# Substitutions in a minibinder against a Cellulomonas YbjN domain-containing protein

Target sequence: MSSAEHEPTSLPALTAARIAQRLDARGSVYGTDKDGDLVGRWDGHPFWFITLGQSKEYLQVRGRWARQVPGTEFGNVLLGANAWSETMVWPKVFVRIEAEQVAVYTEHTVDYEHGVTDEQLDLHLTIGIASALRFFAQLDERYPEAVPTVPVERPADPPAAPIAYHDPARPTLD

Starting binder, 64 residues: MEVKTLIKMLRRMKKTAPPGKRKLIESAIRELEEFLKENPDATLRAQDNFVLDIIRKYYEVFFN

A model of the two together, with the target as the first chain:
Amino acid sequence: MSSAEHEPTSLPALTAARIAQRLDARGSVYGTDKDGDLVGRWDGHPFWFITLGQSKEYLQVRGRWARQVPGTEFGNVLLGANAWSETMVWPKVFVRIEAEQVAVYTEHTVDYEHGVTDEQLDLHLTIGIASALRFFAQLDERYPEAVPTVPVERPADPPAAPIAYHDPARPTLD
Amino acid sequence: MEVKTLIKMLRRMKKTAPPGKRKLIESAIRELEEFLKENPDATLRAQDNFVLDIIRKYYEVFFN
Repeated sequence: MSSAEHEPTSLPALTAARIAQRLDARGSVYGTDKDGDLVGRWDGHPFWFITLGQSKEYLQVRGRWARQVPGTEFGNVLLGANAWSETMVWPKVFVRIEAEQVAVYTEHTVDYEHGVTDEQLDLHLTIGIASALRFFAQLDERYPEAVPTVPVERPADPPAAPIAYHDPARPTLD
Repeated sequence: MEVKTLIKMLRRMKKTAPPGKRKLIESAIRELEEFLKENPDATLRAQDNFVLDIIRKYYEVFFN
């Protein structure tokens, strides 16, 4: 009586098409940005669904707080992100200055080098979206004076250096 | 993620889990089933939030 315990010997690869299928299955509205990444909005906050790595084996759910505060708040926002990270497992939060305003981003990144089930994809899409929405809700509560950002394309990725990502299929950048 | 999907996932995990972990999985399933009973028309937003709460509360079940 083990038919219910049969598991495949290999898992299907992560693809952007599969991410889109999971977004369709959950009834989400999304589009494609100019770089080909899937993009949608939750509570007005843009989210990107990105495949990274040499073989596109990493899922990244990236969110951006749809508001901003003056650059003079950078230190306070950064302290809040640090306090979040001290007690919360998800998401990764980072803060940068864009056009003299504080911009807040979240990321949830998962390595699927060995493939992934649809249920695991659903689980991590939920983590990436829901955890980010909780952090953004705290920002909205803490900064009721924050102003909306203009709708824009996905901002440029943060600088990868000095984070030395070694891609075994490419020469190391010096 | 629908709560029903997480329940199915947990039931599969329970079949191969060690006894101590089985108790945690059973507790998670009970909470998820109670959520469905009390919130039969929950939106996906509400379900995502509750799923996140369950994954966090039962972290060692999912990420050991």

The site on this YbjN domain-containing protein centres on a helix running from Glu119 to Arg134 and a loop bearing Met88, Val89 and Trp90. The target's Leu123, Ile127 and Trp90 offer hydrophobic surface, while its Arg26, Asp43, Glu119 and Arg134 supply charge. The binder meets the site mainly through its third and fourth helices.

All structures and binding outcomes here are computed predictions, and none comes from an experiment. Each mutant is compared with the parent, the best design so far, and replaces it only if it fares better. Substituted residues always belong to the binder, and their contact partners to the target.

## R12F and L44I

Arg12, in helix 1, forms a salt bridge with Glu119, and Leu44, in helix 3, rests against Arg26. What is the predicted effect of R12F with L44I on binding?

Result: Decline. The drop is large, and no reliable pose emerges. Phenylalanine cannot keep the salt bridge, but either substitution could be responsible.

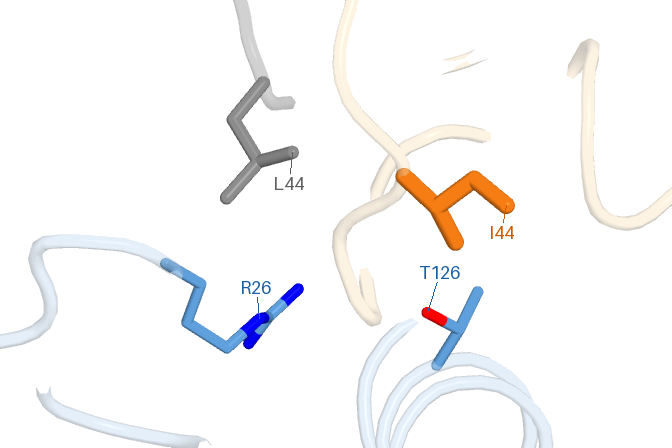
L44I on the parent's pose near Arg26 and Thr126, with the old side chain gray, the new one orange and target residues blue. The close-ups each come from a single predicted structure, whose polar contacts are dashed; some don't hold up in repeat predictions, and the text doesn't count them.

## N49D

Asn49, in helix 3, has a backbone hydrogen bond with Arg134. After N49D, how well is the binder expected to bind?

Result: Probably far less well than before, with its placement uncertain. An acid near arginine looks attractive, and the original contact does not explain the loss.

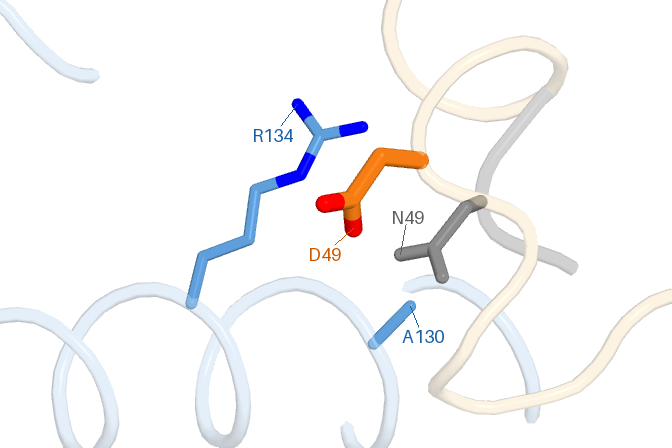
N49D on the parent's pose, with Ala130 and Arg134.

## N49R

The same Asn49, hydrogen-bonded to Arg134, now becomes arginine. Does N49R show enhanced predicted affinity over the parent?

Result: No, it is greatly diminished, and the model finds no convincing pose. Repulsion from Arg134 is plausible, but aspartate also fares badly here, so charge alone cannot explain both.

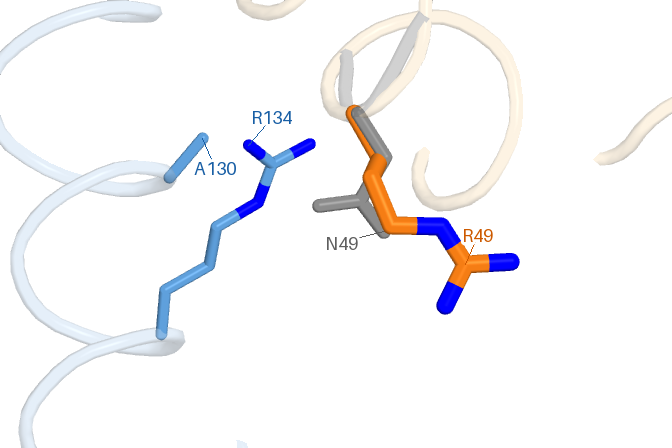
N49R on the parent's pose, with Ala130 and Arg134.

## M1D and Y59R

Met1, at the binder's N-terminus, lies against Asp122 and Leu123 and has a backbone hydrogen bond with Thr126. Tyr59, in helix 4, covers Val89 and Trp90. Would M1D with Y59R strengthen the modelled grip?

Result: No, it weakens the grip greatly, leaving no dependable pose. Both substitutions put charge against hydrophobic surface, and Asp1 may also repel Asp122. Their effects cannot be separated.

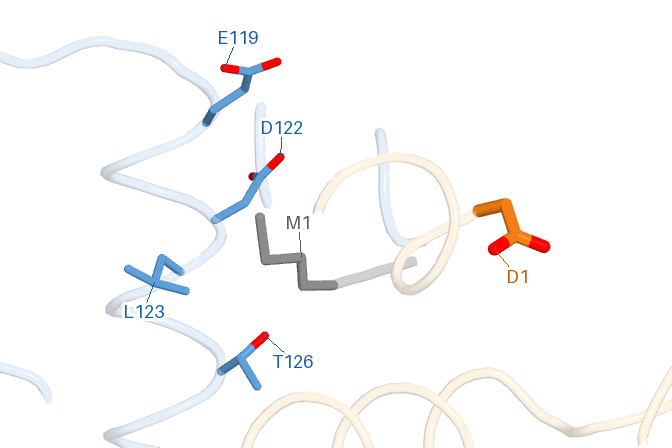
M1D on the parent's pose, with Glu119, Asp122, Leu123 and Thr126.

## M9N and I55M

Met9, in helix 1, grazes Glu119 and Leu123. Ile55, in helix 3, nestles among Trp90, Leu123 and Ile127. Are M9N and I55M together likely to hurt the interaction?

Result: Yes, they likely hurt it badly, and the binder's position is unresolved. Asparagine removes hydrophobic bulk and flexible methionine may fit less snugly than isoleucine, though neither is tested alone.

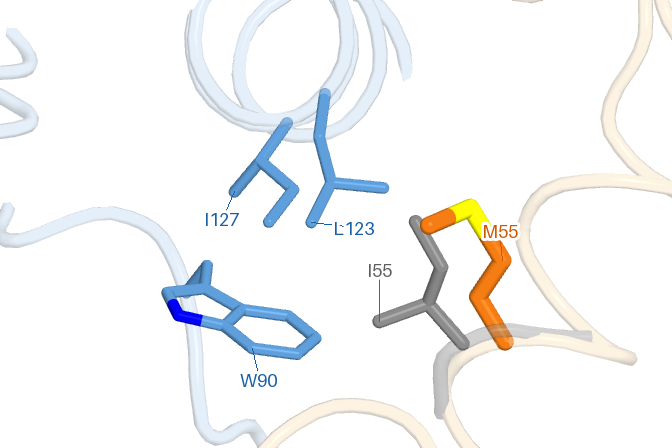
I55M on the parent's pose, with Trp90, Leu123 and Ile127.

## R56E

Arg56, in helix 3, leans on Met88. Does the R56E mutant lose predicted affinity?

Result: No, it gains affinity and becomes the parent. Glu56 lies against Trp90 and forms a salt bridge with Arg134. The charge reversal probably helps by giving that target arginine another acidic partner in place of a nearby positive charge.

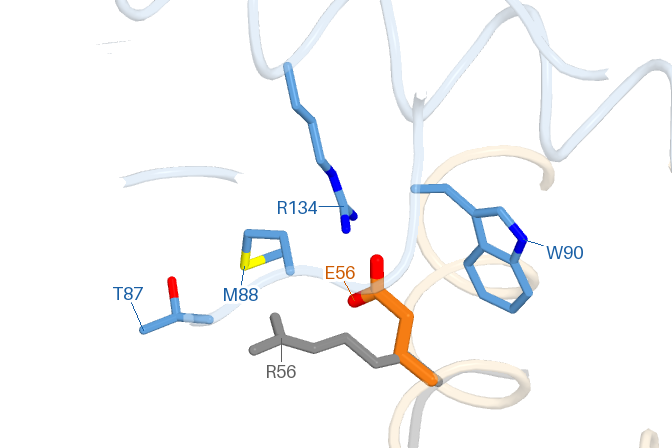
R56E with Thr87, Met88, Trp90 and Arg134.

## D48Q and I55Y

Asp48, in helix 3, forms a salt bridge with Arg26 and both touches and hydrogen-bonds to Thr126. Ile55 contacts Trp90, Leu123 and Ile127. What verdict describes the predicted effect of D48Q with I55Y?

Result: Decline. It is steep, and no trustworthy pose remains. Glutamine gives up the charge that pairs with Arg26, and tyrosine may crowd the hydrophobic patch. Either could account for the loss.

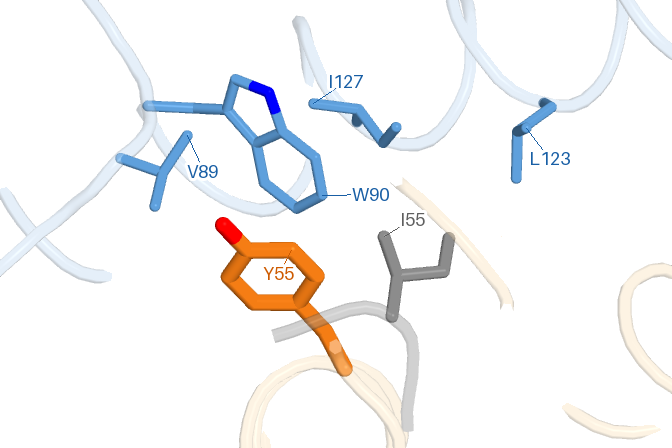
I55Y with Val89, Trp90, Leu123 and Ile127.

## N49D alongside Glu56

Asn49 retains its backbone hydrogen bond with Arg134 in the parent carrying R56E. After N49D, how well should this binder bind?

Result: Probably much less well than before. The pose shifts, and Asp49 only brushes Arg134. The binder loses its Met1–Thr126 hydrogen bond, Leu44–Arg26 contact and Arg45–Asp43 salt bridge. Its Met1, Leu44 and Phe62 now reach Glu119, Thr126 and Leu123, respectively, apparently without making up the difference.

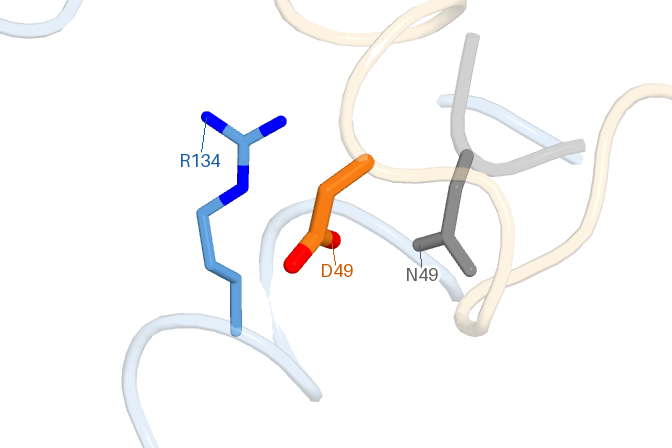
N49D beside Arg134, with the old binder laid onto the new pose.

## L44E

Leu44 rests against Arg26. Does L44E show enhanced computed affinity over the parent?

Result: No, it is comparable, and the substitution is not kept. Glu44 still touches Arg26 but forms no salt bridge, which may be why the added charge earns nothing.

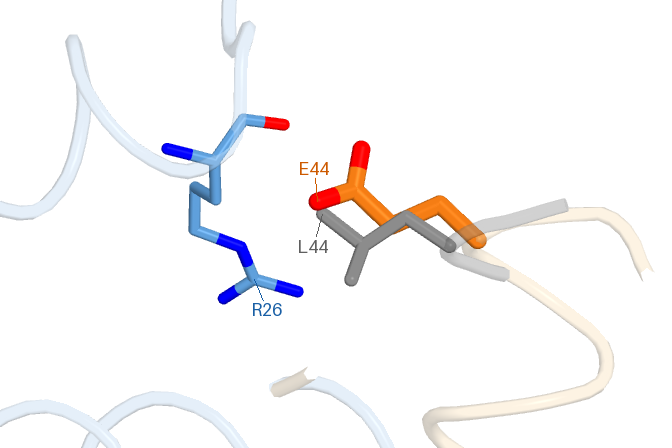
L44E with Arg26.

## Y59F

In this parent, Tyr59 lies against Trp90. Would Y59F strengthen the predicted grip?

Result: No, it weakens the grip sharply, and the pose becomes uncertain. Only a hydroxyl is removed, and the ring's contact with Trp90 does not explain why that matters so much.

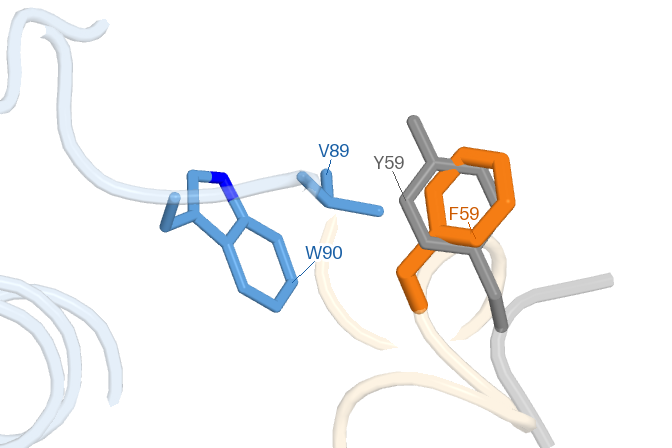
Y59F with Val89 and Trp90.

## L52Y

Leu52, in helix 3, is surrounded by Trp90, Ile127, Ala130, Ser131 and Arg134. Is L52Y likely to hurt the interaction?

Result: Yes, it likely does severe harm, with no credible pose found. A space that accommodates leucine is probably too tight for a long, rigid aromatic side chain.

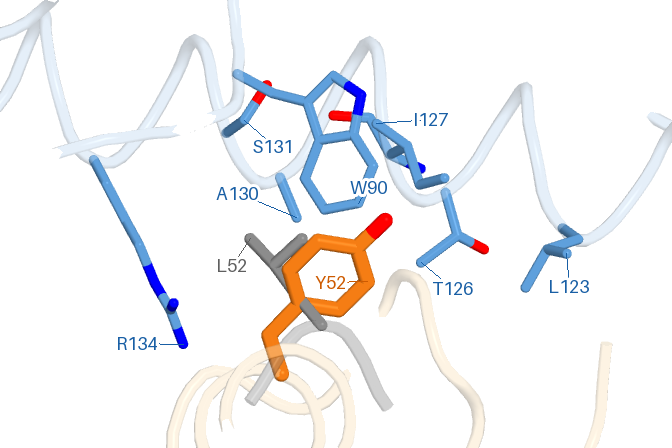
L52Y on the parent's pose, with Trp90, Leu123, Thr126, Ile127, Ala130, Ser131 and Arg134.

## K8L

Lys8, in helix 1, makes no lasting contact with the target. Does the K8L mutant lose predicted affinity?

Result: Yes, much affinity is lost, and the binder cannot be placed reliably. Direct contacts offer no explanation. Lysine may support the binder's fold or provide longer-range attraction to Glu119.

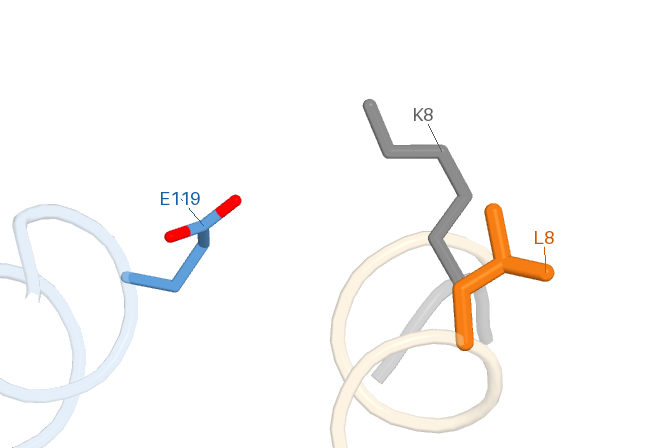
K8L with Glu119.

## L44E and N49D

Leu44 touches Arg26, and Asn49 has its backbone hydrogen bond with Arg134. What is the predicted consequence of combining L44E and N49D?

Result: Improvement. Both substitutions enter the parent. Glu44 forms a salt bridge with Arg26 and hydrogen bonds with Ser28 and Trp42. Asp49 keeps the backbone bond and adds a salt bridge with Arg134, while the binder's Phe62 gains contact with Leu123.

On the same parent, L44E alone is neutral and N49D alone is very unfavorable, so the gain belongs to the pair. Glu44 may anchor the helix in a position where Asp49 can engage Arg134.

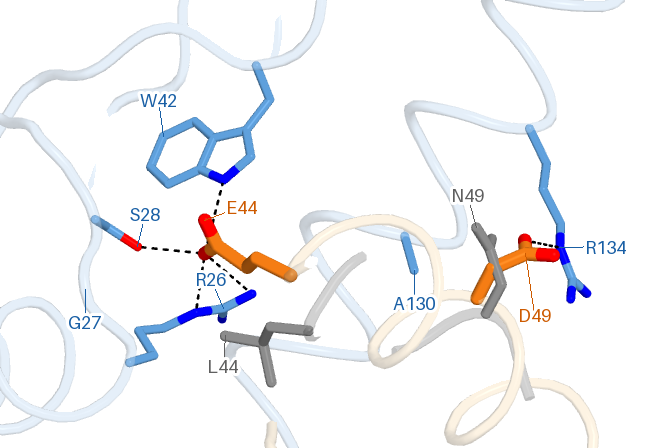
L44E and N49D with Arg26, Gly27, Ser28, Trp42, Ala130 and Arg134.

## D48L and I55L

Asp48 links Arg26 and Thr126, while Ile55 sits among Trp90, Leu123 and Ile127. After D48L and I55L, how well is the binder predicted to bind?

Result: Probably less well than before. Leu55 keeps all three partners, but Leu48 only skims Arg26, Thr126, Ala130 and Leu133. The binder's Glu44 loses its bonds to Arg26 and Ser28, and contact with Ile127 passes from its Leu52 to its Phe63. The lost polar bonds point toward D48L, although this mutant does not isolate it.

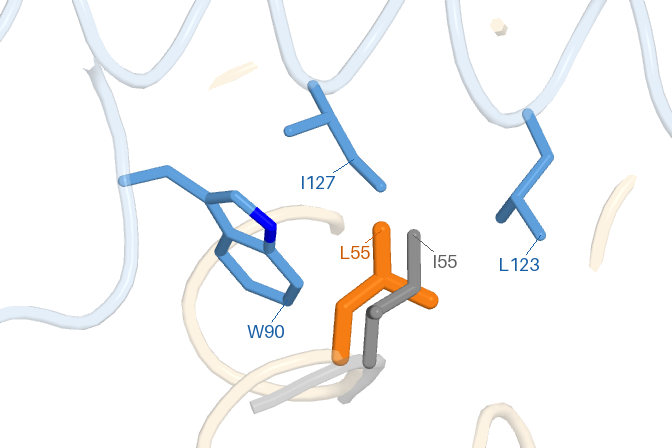
I55L with Trp90, Leu123 and Ile127.

## D48S

Asp48, the partner of Arg26 and Thr126, now changes alone. Does D48S show enhanced modelled affinity over the parent?

Result: No, it is greatly diminished. Ser48 makes only glancing contact with Arg26, Thr126 and Ala130, and the binder also loses its Glu44–Ser28 hydrogen bond and Val51–Thr126 contact. Serine is probably too short, as well as uncharged, to hold this network together.

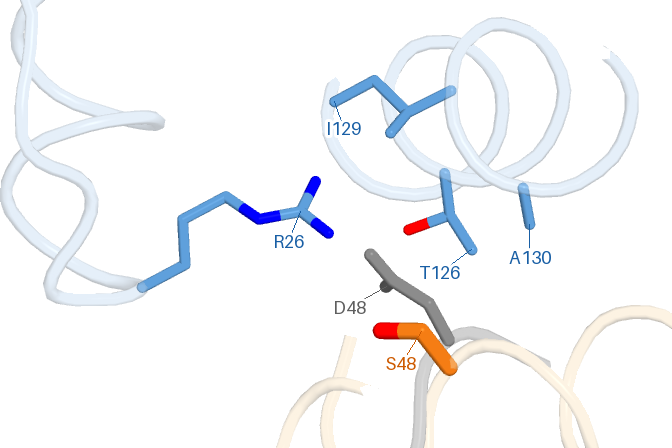
D48S with Arg26, Thr126, Ile129 and Ala130.

## R45K

Arg45, in helix 3, touches Asp43 and Leu133 and forms a salt bridge with Asp43. Would R45K strengthen the predicted grip?

Result: Yes, it strengthens binding, and the mutant becomes the parent. Lys45 keeps the salt bridge but leaves Leu133. The binder's Glu44 gains close contact with Arg26, while its Met1 loses some with Thr126. The slimmer lysine may let this end of the helix settle better.

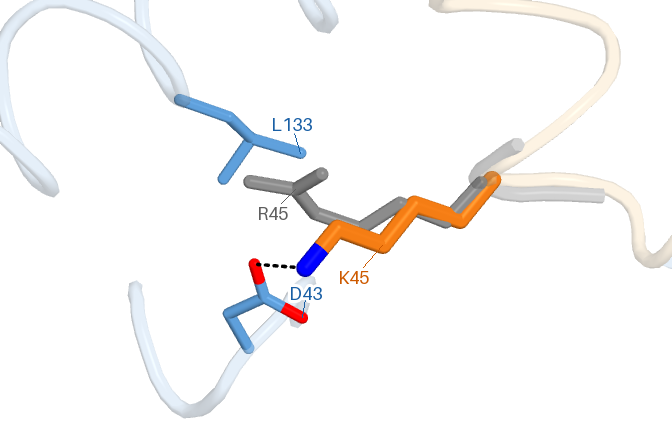
R45K with Asp43 and Leu133.

## M1V and F63T

Met1 contacts Asp122, Leu123 and Thr126. Phe63, in helix 4, lies against Trp90 and His124. Are M1V and F63T together likely to hurt the interaction?

Result: Yes, they likely hurt it greatly, and no clear pose emerges. Both shorten a hydrophobic side chain, and threonine also removes an aromatic ring. The share due to each is unknown.

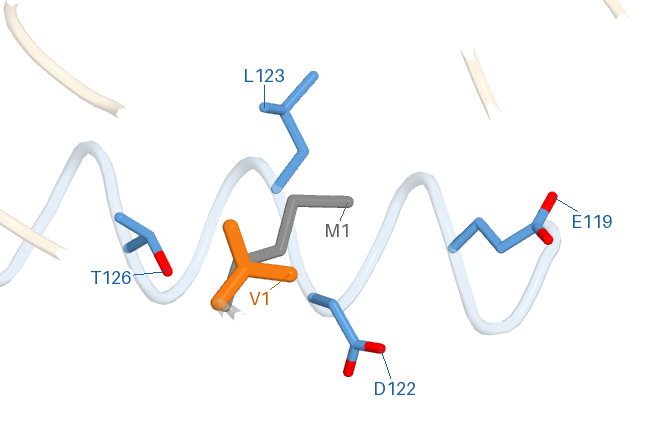
M1V on the parent's pose, with Glu119, Asp122, Leu123 and Thr126.

## F63E

Phe63 presents its ring to Trp90 and His124. Does the F63E mutant lose predicted affinity?

Result: Yes, the loss is large. Glu63 finds no stable partner, and the binder's Phe62 leaves Leu123. Its Met9 moves from Glu119 to Leu123, and its Met1 regains close contact with Thr126. A carboxylate is probably a poor replacement for a ring against this aromatic surface.

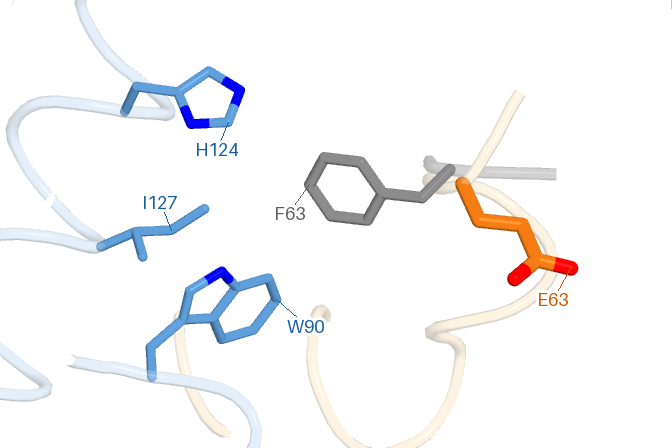
F63E with Trp90, His124 and Ile127.

## L44E, R45K, N49D and R56E together

The best design carries these four substitutions, all in helix 3. It is predicted to bind far better than the starting binder, and its interface is modelled with confidence.

Final sequence: MEVKTLIKMLRRMKKTAPPGKRKLIESAIRELEEFLKENPDATEKAQDDFVLDIIEKYYEVFFN

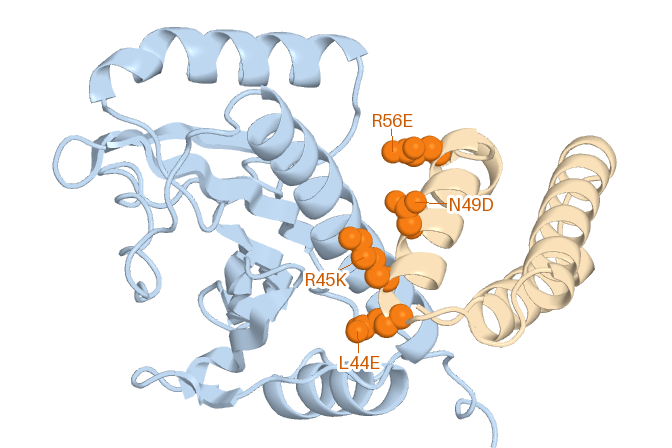
The whole final complex, with the target pale blue, the binder pale orange and side chains that differ from the start as orange spheres.

## What this target wants from a binder

The predictions favor a hydrophobic centre flanked by matched charges. The binder's Leu52 and Ile55 fit against the target's Trp90 and Ile127, and its Tyr59 and Phe63 add aromatic contact with Trp90. Its Met1 and Phe62 cover the target's Leu123. Tyrosine at 52, phenylalanine at 59 and glutamate at 63 are best avoided. Evidence for keeping Met1, Arg12 and Ile55 is weaker, since they change only in double mutants.

Around that centre, the models prefer acids facing the target's arginines: Glu44 and Asp48 for Arg26, and Asp49, Asp53 and Glu56 for Arg134. Asp49 helps only when paired with Glu44, and every mutant lacking Asp48 fares worse. Basic side chains suit the target's acids, with binder Arg12 meeting Glu119 and lysine preferred to arginine at 45, opposite Asp43. The predictions also favor keeping the binder's Lys8 over leucine, even though it has no lasting target contact.